The target is an mRNA interferase from Butyrivibrio: MVRRGEIYLADLGAGVGSEQKGERPVIIVQNNKGNKYSPTVSVVPITTKIHKSAGMPTHVLLGKIAGLDMESACMAEQVMTIDKKRLIARIGKLPENVMSRDIAKALNIQLDLKVGKKRNGKD

The starting binder is a nanobody, numbered sequentially along its chain: QVQLQESGGGLVQAGGSLRLSCAVSGISVGLLNLYWYRQAPGKQRELVAIILIDGMTAYADSAKGRFTISRDNTKNTVYLQMDNLKPEDTAVYYCNASRDGVRYWGQGTQVTVSS

The predicted pose of the binder on its target:
Amino acid sequence: MVRRGEIYLADLGAGVGSEQKGERPVIIVQNNKGNKYSPTVSVVPITTKIHKSAGMPTHVLLGKIAGLDMESACMAEQVMTIDKKRLIARIGKLPENVMSRDIAKALNIQLDLKVGKKRNGKD
Amino acid sequence: QVQLQESGGGLVQAGGSLRLSCAVSGISVGLLNLYWYRQAPGKQRELVAIILIDGMTAYADSAKGRFTISRDNTKNTVYLQMDNLKPEDTAVYYCNASRDGVRYWGQGTQVTVSS
């Protein structure tokens, strides 16, 4: 069973236009109930082109952690759902603090999520 | 036609080192995602190490800190340096390459680590 926060090598296929494509590392961002019961998984791709991550609030610099051997970043704006059959091999796992703070923040920004937050006195 | 040929396997004592080579013909290694897999008797084939076209490397947990994948574009060869070998590393090691959805496999090289 795949777990939230794990990094897998995945085959993202041919893609269309600016979609992330080909074989690359991805982060499992799906909850573990979904990971257990669903044939699909929500993932965020990883890139080594970290110079393009400057000023991108949807990118998280990961460094060389969790089995990644080059300076890397994830691209939360490229979040996608793939079939689990596209997962080739487990590479490692991110620390929970990176998942719950950094990755979650980037996803909230990408998806404009406001659940569980109050706006300070503006509403 | 793309062909992969592994070499460098053999018998080694625990704690020892081996360097596996995978000679590639028919295409430049710089155009391929490259992998080392291994398969122990009675077990499923498992990923050991990856080097992608952009140079990113990654390792299975069992290999981290002990194994290093690299490539040499001049010799058109990918390597797996294996240090601090353990009996559980005993397996047939396979070189694998992919480009644009096509995969190529070598025939494998045996690594046996004695206790």

All structures and binding outcomes here come from computer predictions, not from measurements.

Binder Asn33, in CDR1, only grazes target Glu23. What is the call on Asn33Ile: keep, cut or indifferent? Cut; predicted binding worsens, and the starting design remains the incumbent, the best so far. The variant has no reliable pose, but a hydrophobic side chain may be a poor neighbour for a carboxylate.

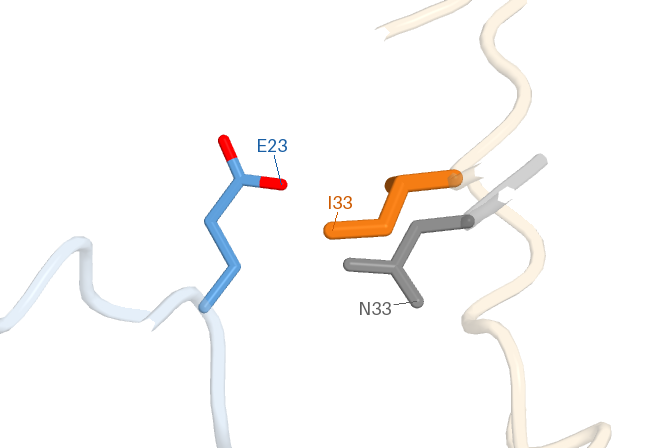
Asn33Ile beside target Glu23, with the old side chain gray, the new one orange and the target's residues blue. Here and below, any dashes link polar atoms that lie close in one sampled model; the text follows the consensus of the predictions, so the two can differ.

Binder Met56, in CDR2, rests against target Pro25, Thr48, Leu68 and Met70, while binder Ser98, in CDR3, hydrogen-bonds to target Glu23. Does Met56Ser with Ser98Asn lose or gain affinity? It loses a great deal of predicted affinity. No convincing complex emerges, and this step cannot separate the two mutations.

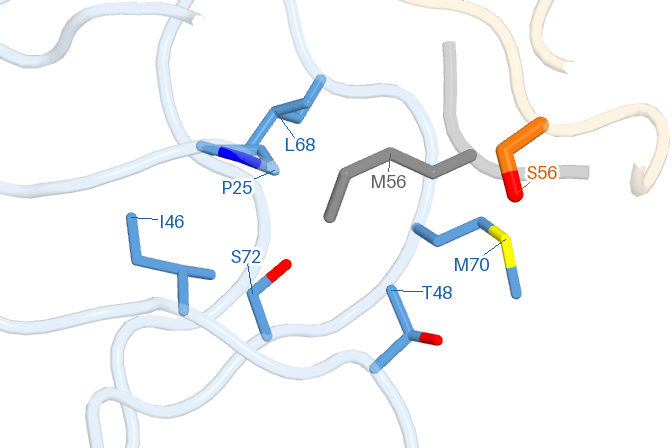
Met56Ser among target Pro25, Thr48, Leu68 and Met70.

Does Met56Val, which replaces the same methionine on that largely nonpolar patch, bring stronger binding? No, modelled binding weakens. The binder's placement becomes uncertain; valine is hydrophobic too, but is probably too short to match methionine's reach.

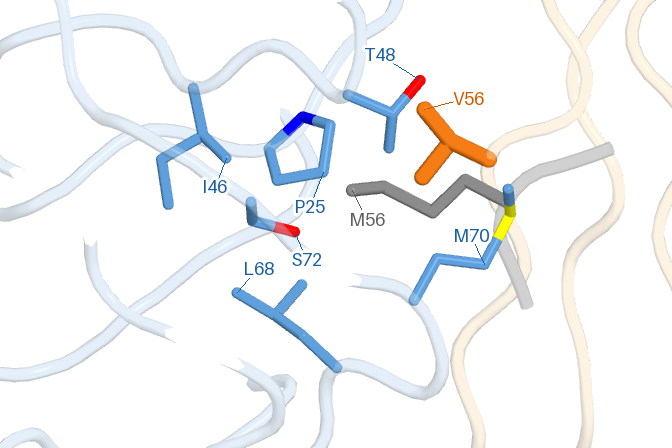
Met56Val with target Pro25, Thr48, Leu68 and Met70.

Binder Leu52, in CDR2, brushes target Leu9, Glu23, Arg24 and Pro25, and binder Ser98 bonds to that glutamate. Does Leu52Glu with Ser98Val give better affinity than the incumbent has? No, predicted affinity is far poorer. There is no trustworthy pose, though an added acid near Glu23 or the loss of serine's hydroxyl could each hurt.

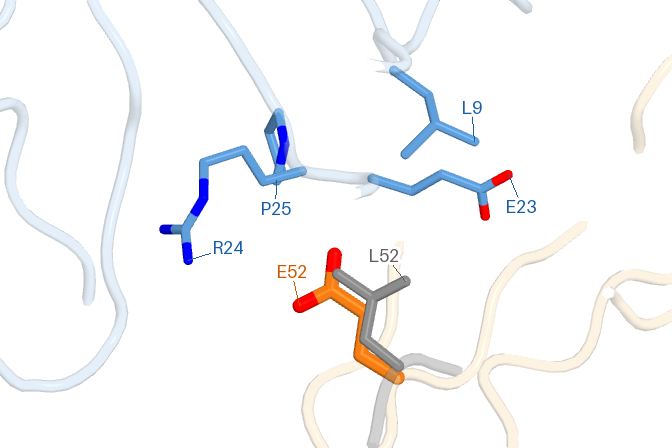
Leu52Glu, laid onto the earlier design's pose, near target Leu9, Glu23, Arg24 and Pro25.

Binder Tyr59, in CDR2, makes only glancing contact with target Gly67, Asp69 and Ile91. Does the Tyr59Arg variant bind more tightly? Yes, it is predicted to, and it becomes the incumbent. Arg59 lies against Asp69, forms a salt bridge with it and makes a backbone-to-backbone hydrogen bond with Gly67. This hold on the target loop apparently outweighs two losses: binder Asp54's hydrogen bond to target Thr48, and binder Met56's contact with target Met70.

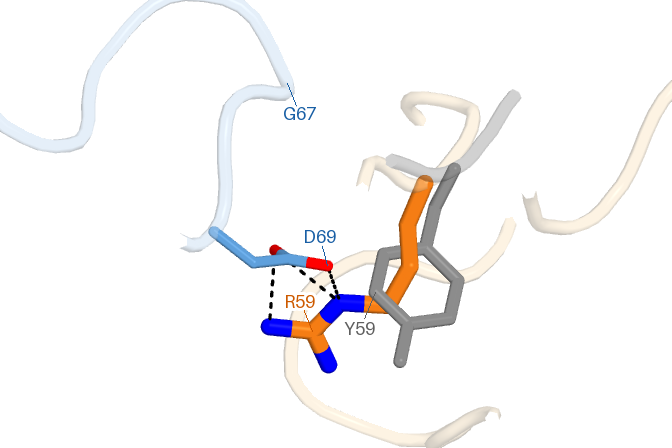
Tyr59Arg beside target Gly67 and Asp69.

Next to Arg59 and its hold on that loop, binder Ala58 touches target Ile91 and has a backbone hydrogen bond to target Asp69. Does Ala58Asn with Arg59His favour or disfavour binding? Neither, by prediction, so the incumbent stays. Both new residues hydrogen-bond to Asp69, and binder Asn58 and Lys64 bond to the backbone of target Gly67. These gains may be offset as binder Ile50 leaves target Leu9 and Ile91, and binder Thr57 loses its backbone pairing with Asp69.

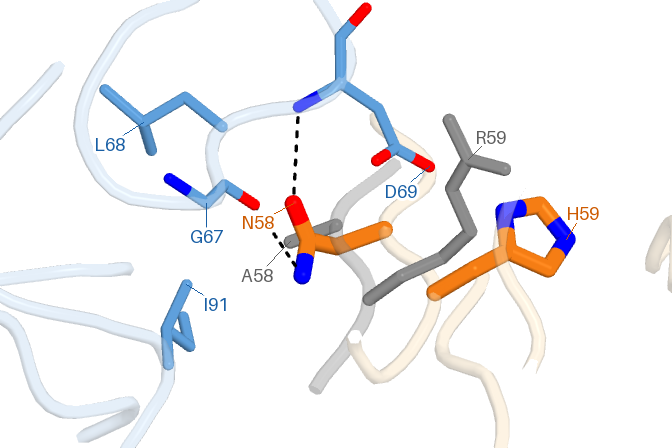
Ala58Asn and Arg59His with target Gly67, Leu68, Asp69 and Ile91.

Binder Asp54, in CDR2, now just skims target Arg24 and Thr48. Is Asp54Ser one to keep, one to cut or a matter of indifference? Cut; computed binding worsens. Serine finds no lasting partner, although binder Asn33 gains a hydrogen bond to target Glu23 and binder Met56 regains target Met70. The acid's attraction to Arg24 may matter even without close contact.

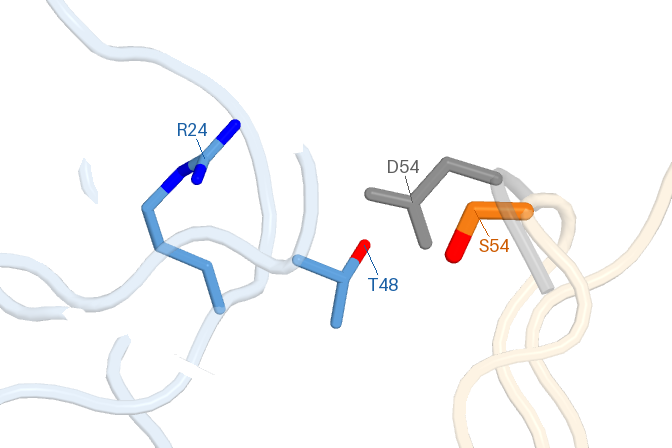
Asp54Ser near target Arg24 and Thr48.

Binder Tyr35, in CDR1, leans on target Leu9 and hydrogen-bonds to Glu23, while binder Leu52 lies against target Arg24. Is affinity lost or gained with Tyr35Asn and Leu52Lys together? Much is lost in the prediction, which offers no dependable pose. Asparagine may be too short to do the ring's work, or lysine may be repelled by Arg24.

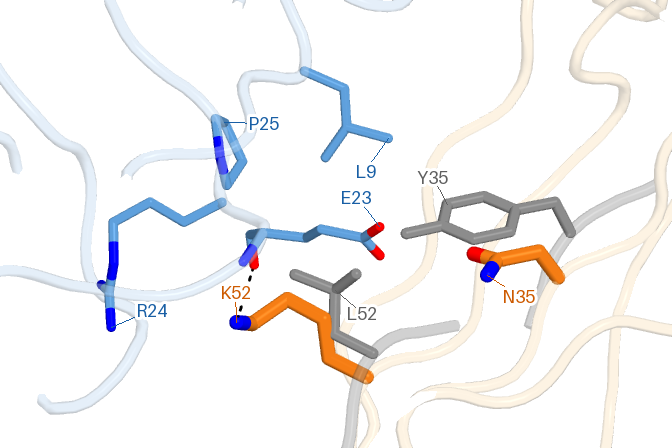
Tyr35Asn and Leu52Lys with target Leu9, Glu23, Arg24 and Pro25.

Binder Ile50, in CDR2, nestles against target Leu9 and Ile91. Does Ile50Asp bring stronger binding? No, predicted binding weakens sharply. The binder cannot be placed with confidence, plausibly because burying a charge against these hydrophobic strand residues strips away its water and offers nothing in return.

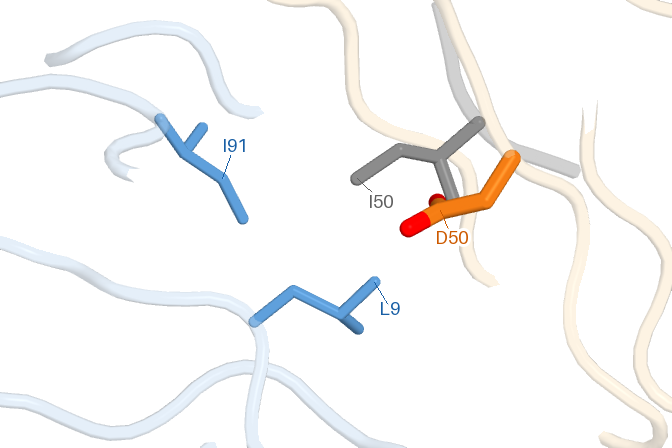
Ile50Asp beside target Leu9 and Ile91.

Ile50Asn with Ser98Met changes both that hydrophobic contact and the serine bonded to target Glu23. Does the pair give better affinity? No, expected affinity is much poorer, and no clear pose results. A polar group at a nonpolar site and a missing hydroxyl are both possible causes.

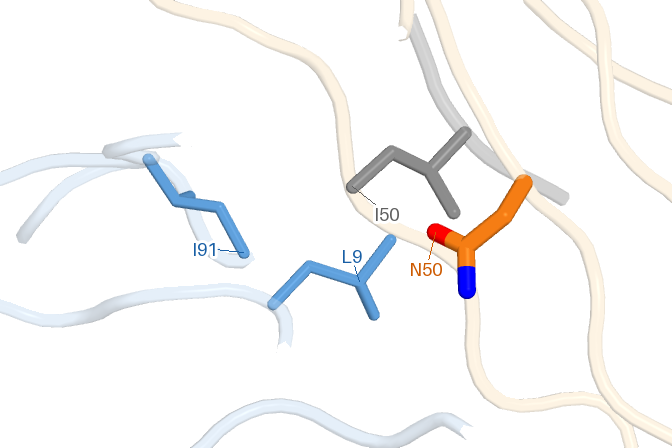
Ile50Asn beside target Leu9 and Ile91.

In the incumbent, binder Met56 contacts target Pro25 and Thr48. Does the binder hold more tightly with Met56Ser alone? No; modelled binding is weaker. Serine still touches Thr48 but no longer reaches Pro25, which again suggests that a long nonpolar side chain suits this site.

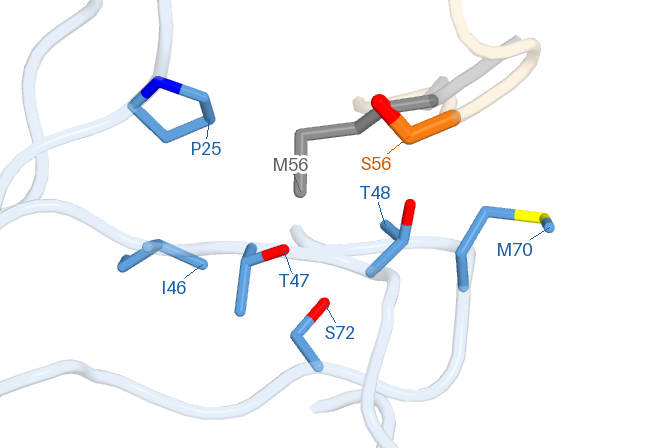
Met56Ser with target Pro25, Thr48 and Met70.

Binder Ser98 offers its hydrogen bond to target Glu23. Does Ser98Asp favour or disfavour binding? It strongly disfavours predicted binding. Aspartate puts a negative charge close to Glu23, and binder Ile50 slips off target Ile91. Repulsion is the likely cause, and this step shows that a mutation at position 98 can be costly by itself.

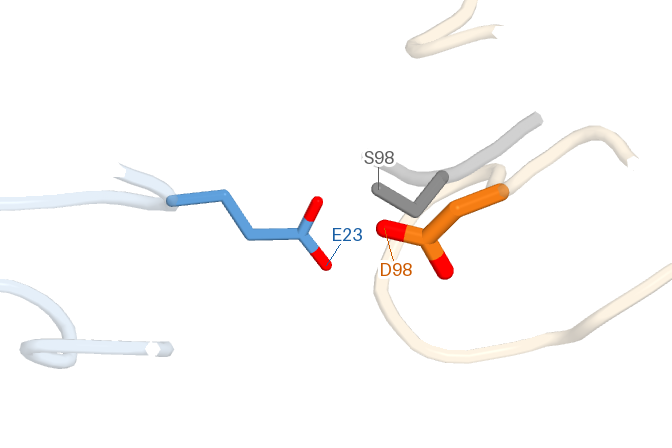
Ser98Asp next to target Glu23.

Binder Thr57, in CDR2, touches target Asp69 and hydrogen-bonds to it, including backbone to backbone, while binder Arg59 supplies the salt bridge. What is the call on Thr57Lys with Arg59Asn: keep, cut or indifferent? Keep; predicted binding improves, and both mutations join the incumbent. Lys57 retains the backbone pairing, takes over the salt bridge and reaches target Met70, while Asn59 preserves the backbone bond to target Gly67. Binder Asp61 gains a backbone bond with target Ile91 as binder Ala58 loses contact there. The positive charge may be better placed at 57, but neither mutation can be credited alone.

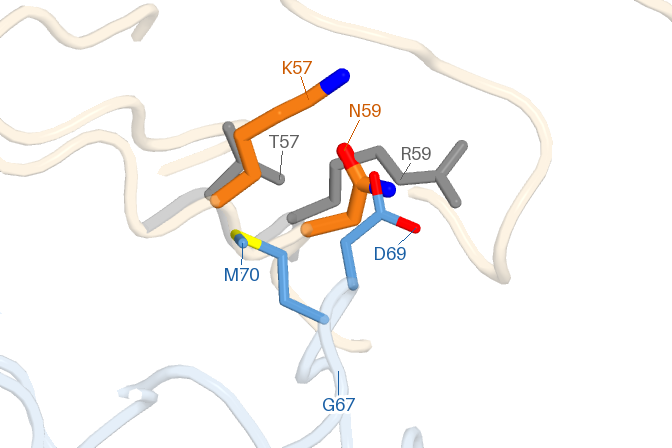
Thr57Lys and Arg59Asn with target Gly67, Asp69 and Met70.

Binder Tyr35 still touches target Leu9 and hydrogen-bonds to Glu23. Does Tyr35His lose or gain affinity? It gains predicted affinity and is carried forward. Histidine keeps both interactions. Binder Leu52 shifts from target Arg24 onto Leu9 and Glu23, and binder Asn33 settles against Glu23, though binder Ile50 loses target Ile91. The smaller ring may let its neighbours draw closer.

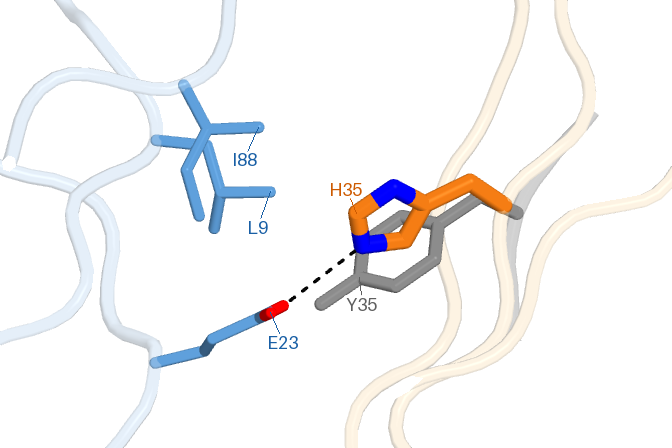
Tyr35His with target Leu9, Glu23 and Ile88.

Does His35Arg, replacing that ring against target Leu9 and Glu23, bring stronger binding? No, computed binding weakens greatly. Arginine contacts target Leu9 and Ile88 and forms a salt bridge with Glu23, but binder Arg103, in CDR3, loses its own bridge to that glutamate. The two arginines probably compete for one partner.

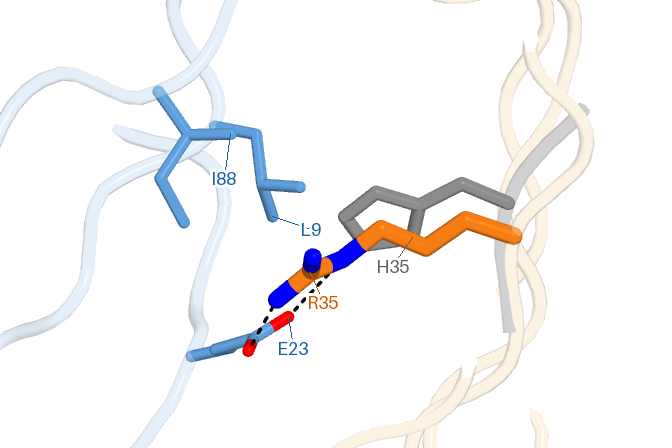
His35Arg with target Leu9, Glu23 and Ile88.

Binder Met56 sits on target Pro25 and Thr48, and binder Ser98 bonds to target Glu23. Does Met56Glu with Ser98Arg give better affinity? No, predicted affinity is far poorer. Glu56 forms salt bridges with target Arg24 and Lys49 and a hydrogen bond to Thr48, while Arg98 bridges to target Asp11 and Glu23. However, the Pro25 contact disappears, as do binder Lys57's backbone bond to target Asp69 and binder Arg103's bridge to Glu23. The new charge pairs seem not to repay what they displace.

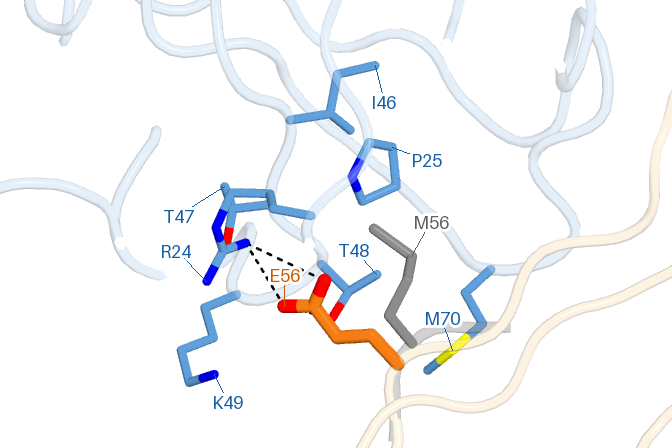
Met56Glu among target Arg24, Pro25, Thr48 and Lys49.

Binder Ile50 and Leu52 both touch target Leu9, and Leu52 also meets target Glu23. Does the variant with Ile50His and Leu52Phe bind more tightly? No; binding is expected to be far weaker. No reliable pose is available to explain it, though either ring might crowd the space around Leu9.

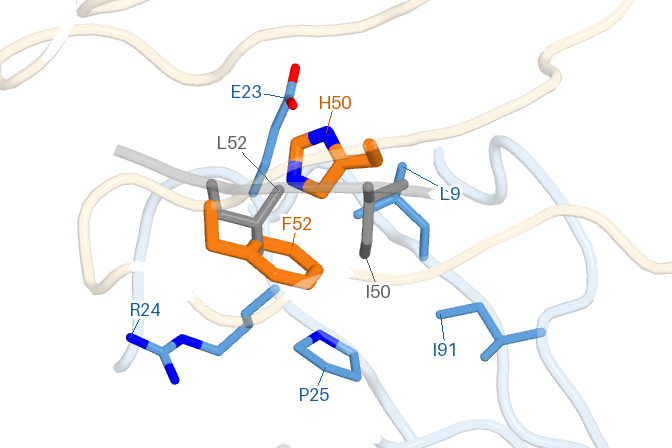
Ile50His and Leu52Phe with target Leu9, Glu23, Arg24, Pro25 and Ile91.

Does Ile50Leu, changing only the isoleucine on target Leu9, favour or disfavour binding? It does neither in the prediction, so the incumbent keeps Ile50. Leucine touches target Leu9 and also Ile91, suggesting that a similar aliphatic side chain can do the same job.

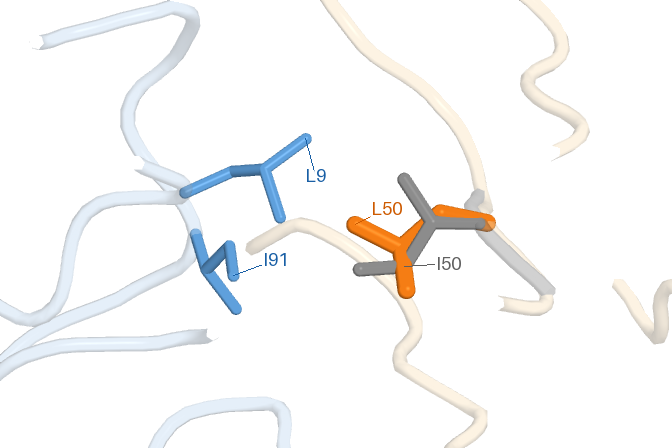
Ile50Leu beside target Leu9 and Ile91.

The best design overall carries Tyr35His, Thr57Lys and Tyr59Asn, the last reached by way of arginine. It is predicted to bind far better than the start, with a confidently modelled interface.

Its sequence is: QVQLQESGGGLVQAGGSLRLSCAVSGISVGLLNLHWYRQAPGKQRELVAIILIDGMKANADSAKGRFTISRDNTKNTVYLQMDNLKPEDTAVYYCNASRDGVRYWGQGTQVTVSS

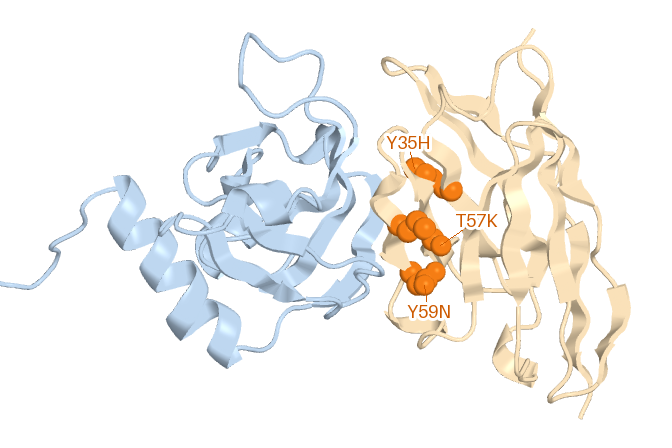
The whole final complex, with the target pale blue, the binder pale orange and the side chains that differ from the start as orange spheres.

Around target Glu23 and Leu9, the predictions favour a compact hydrogen-bonding ring at binder position 35, a small neutral hydrogen-bond donor such as Ser98, and a salt bridge from Arg103, with polar Asn33 alongside. They favour aliphatic side chains at binder positions 50 and 52 against Leu9, and long, flexible Met56 against target Pro25 and Thr48. Binder Asp54 is best left acidic; it pairs with target Arg24 in the final model.

Along the target loop from Gly67 to Met70, the predictions favour binder Lys57 and Asn59 together. Their backbone hydrogen bonds and lysine's contact with Met70 persist in the final model, whereas the salt bridge to Asp69 appears less consistently. Binder Leu47, Ala58 and Asp61 meet target Ala89, Ile91 and Arg90 respectively in that model, though no step tests them individually.

The predictions argue against an acid at binder position 50 or 98, a short side chain at 56, and extra arginines that displace Arg103 from target Glu23. New salt bridges seem to be a poor trade when they disturb that arrangement.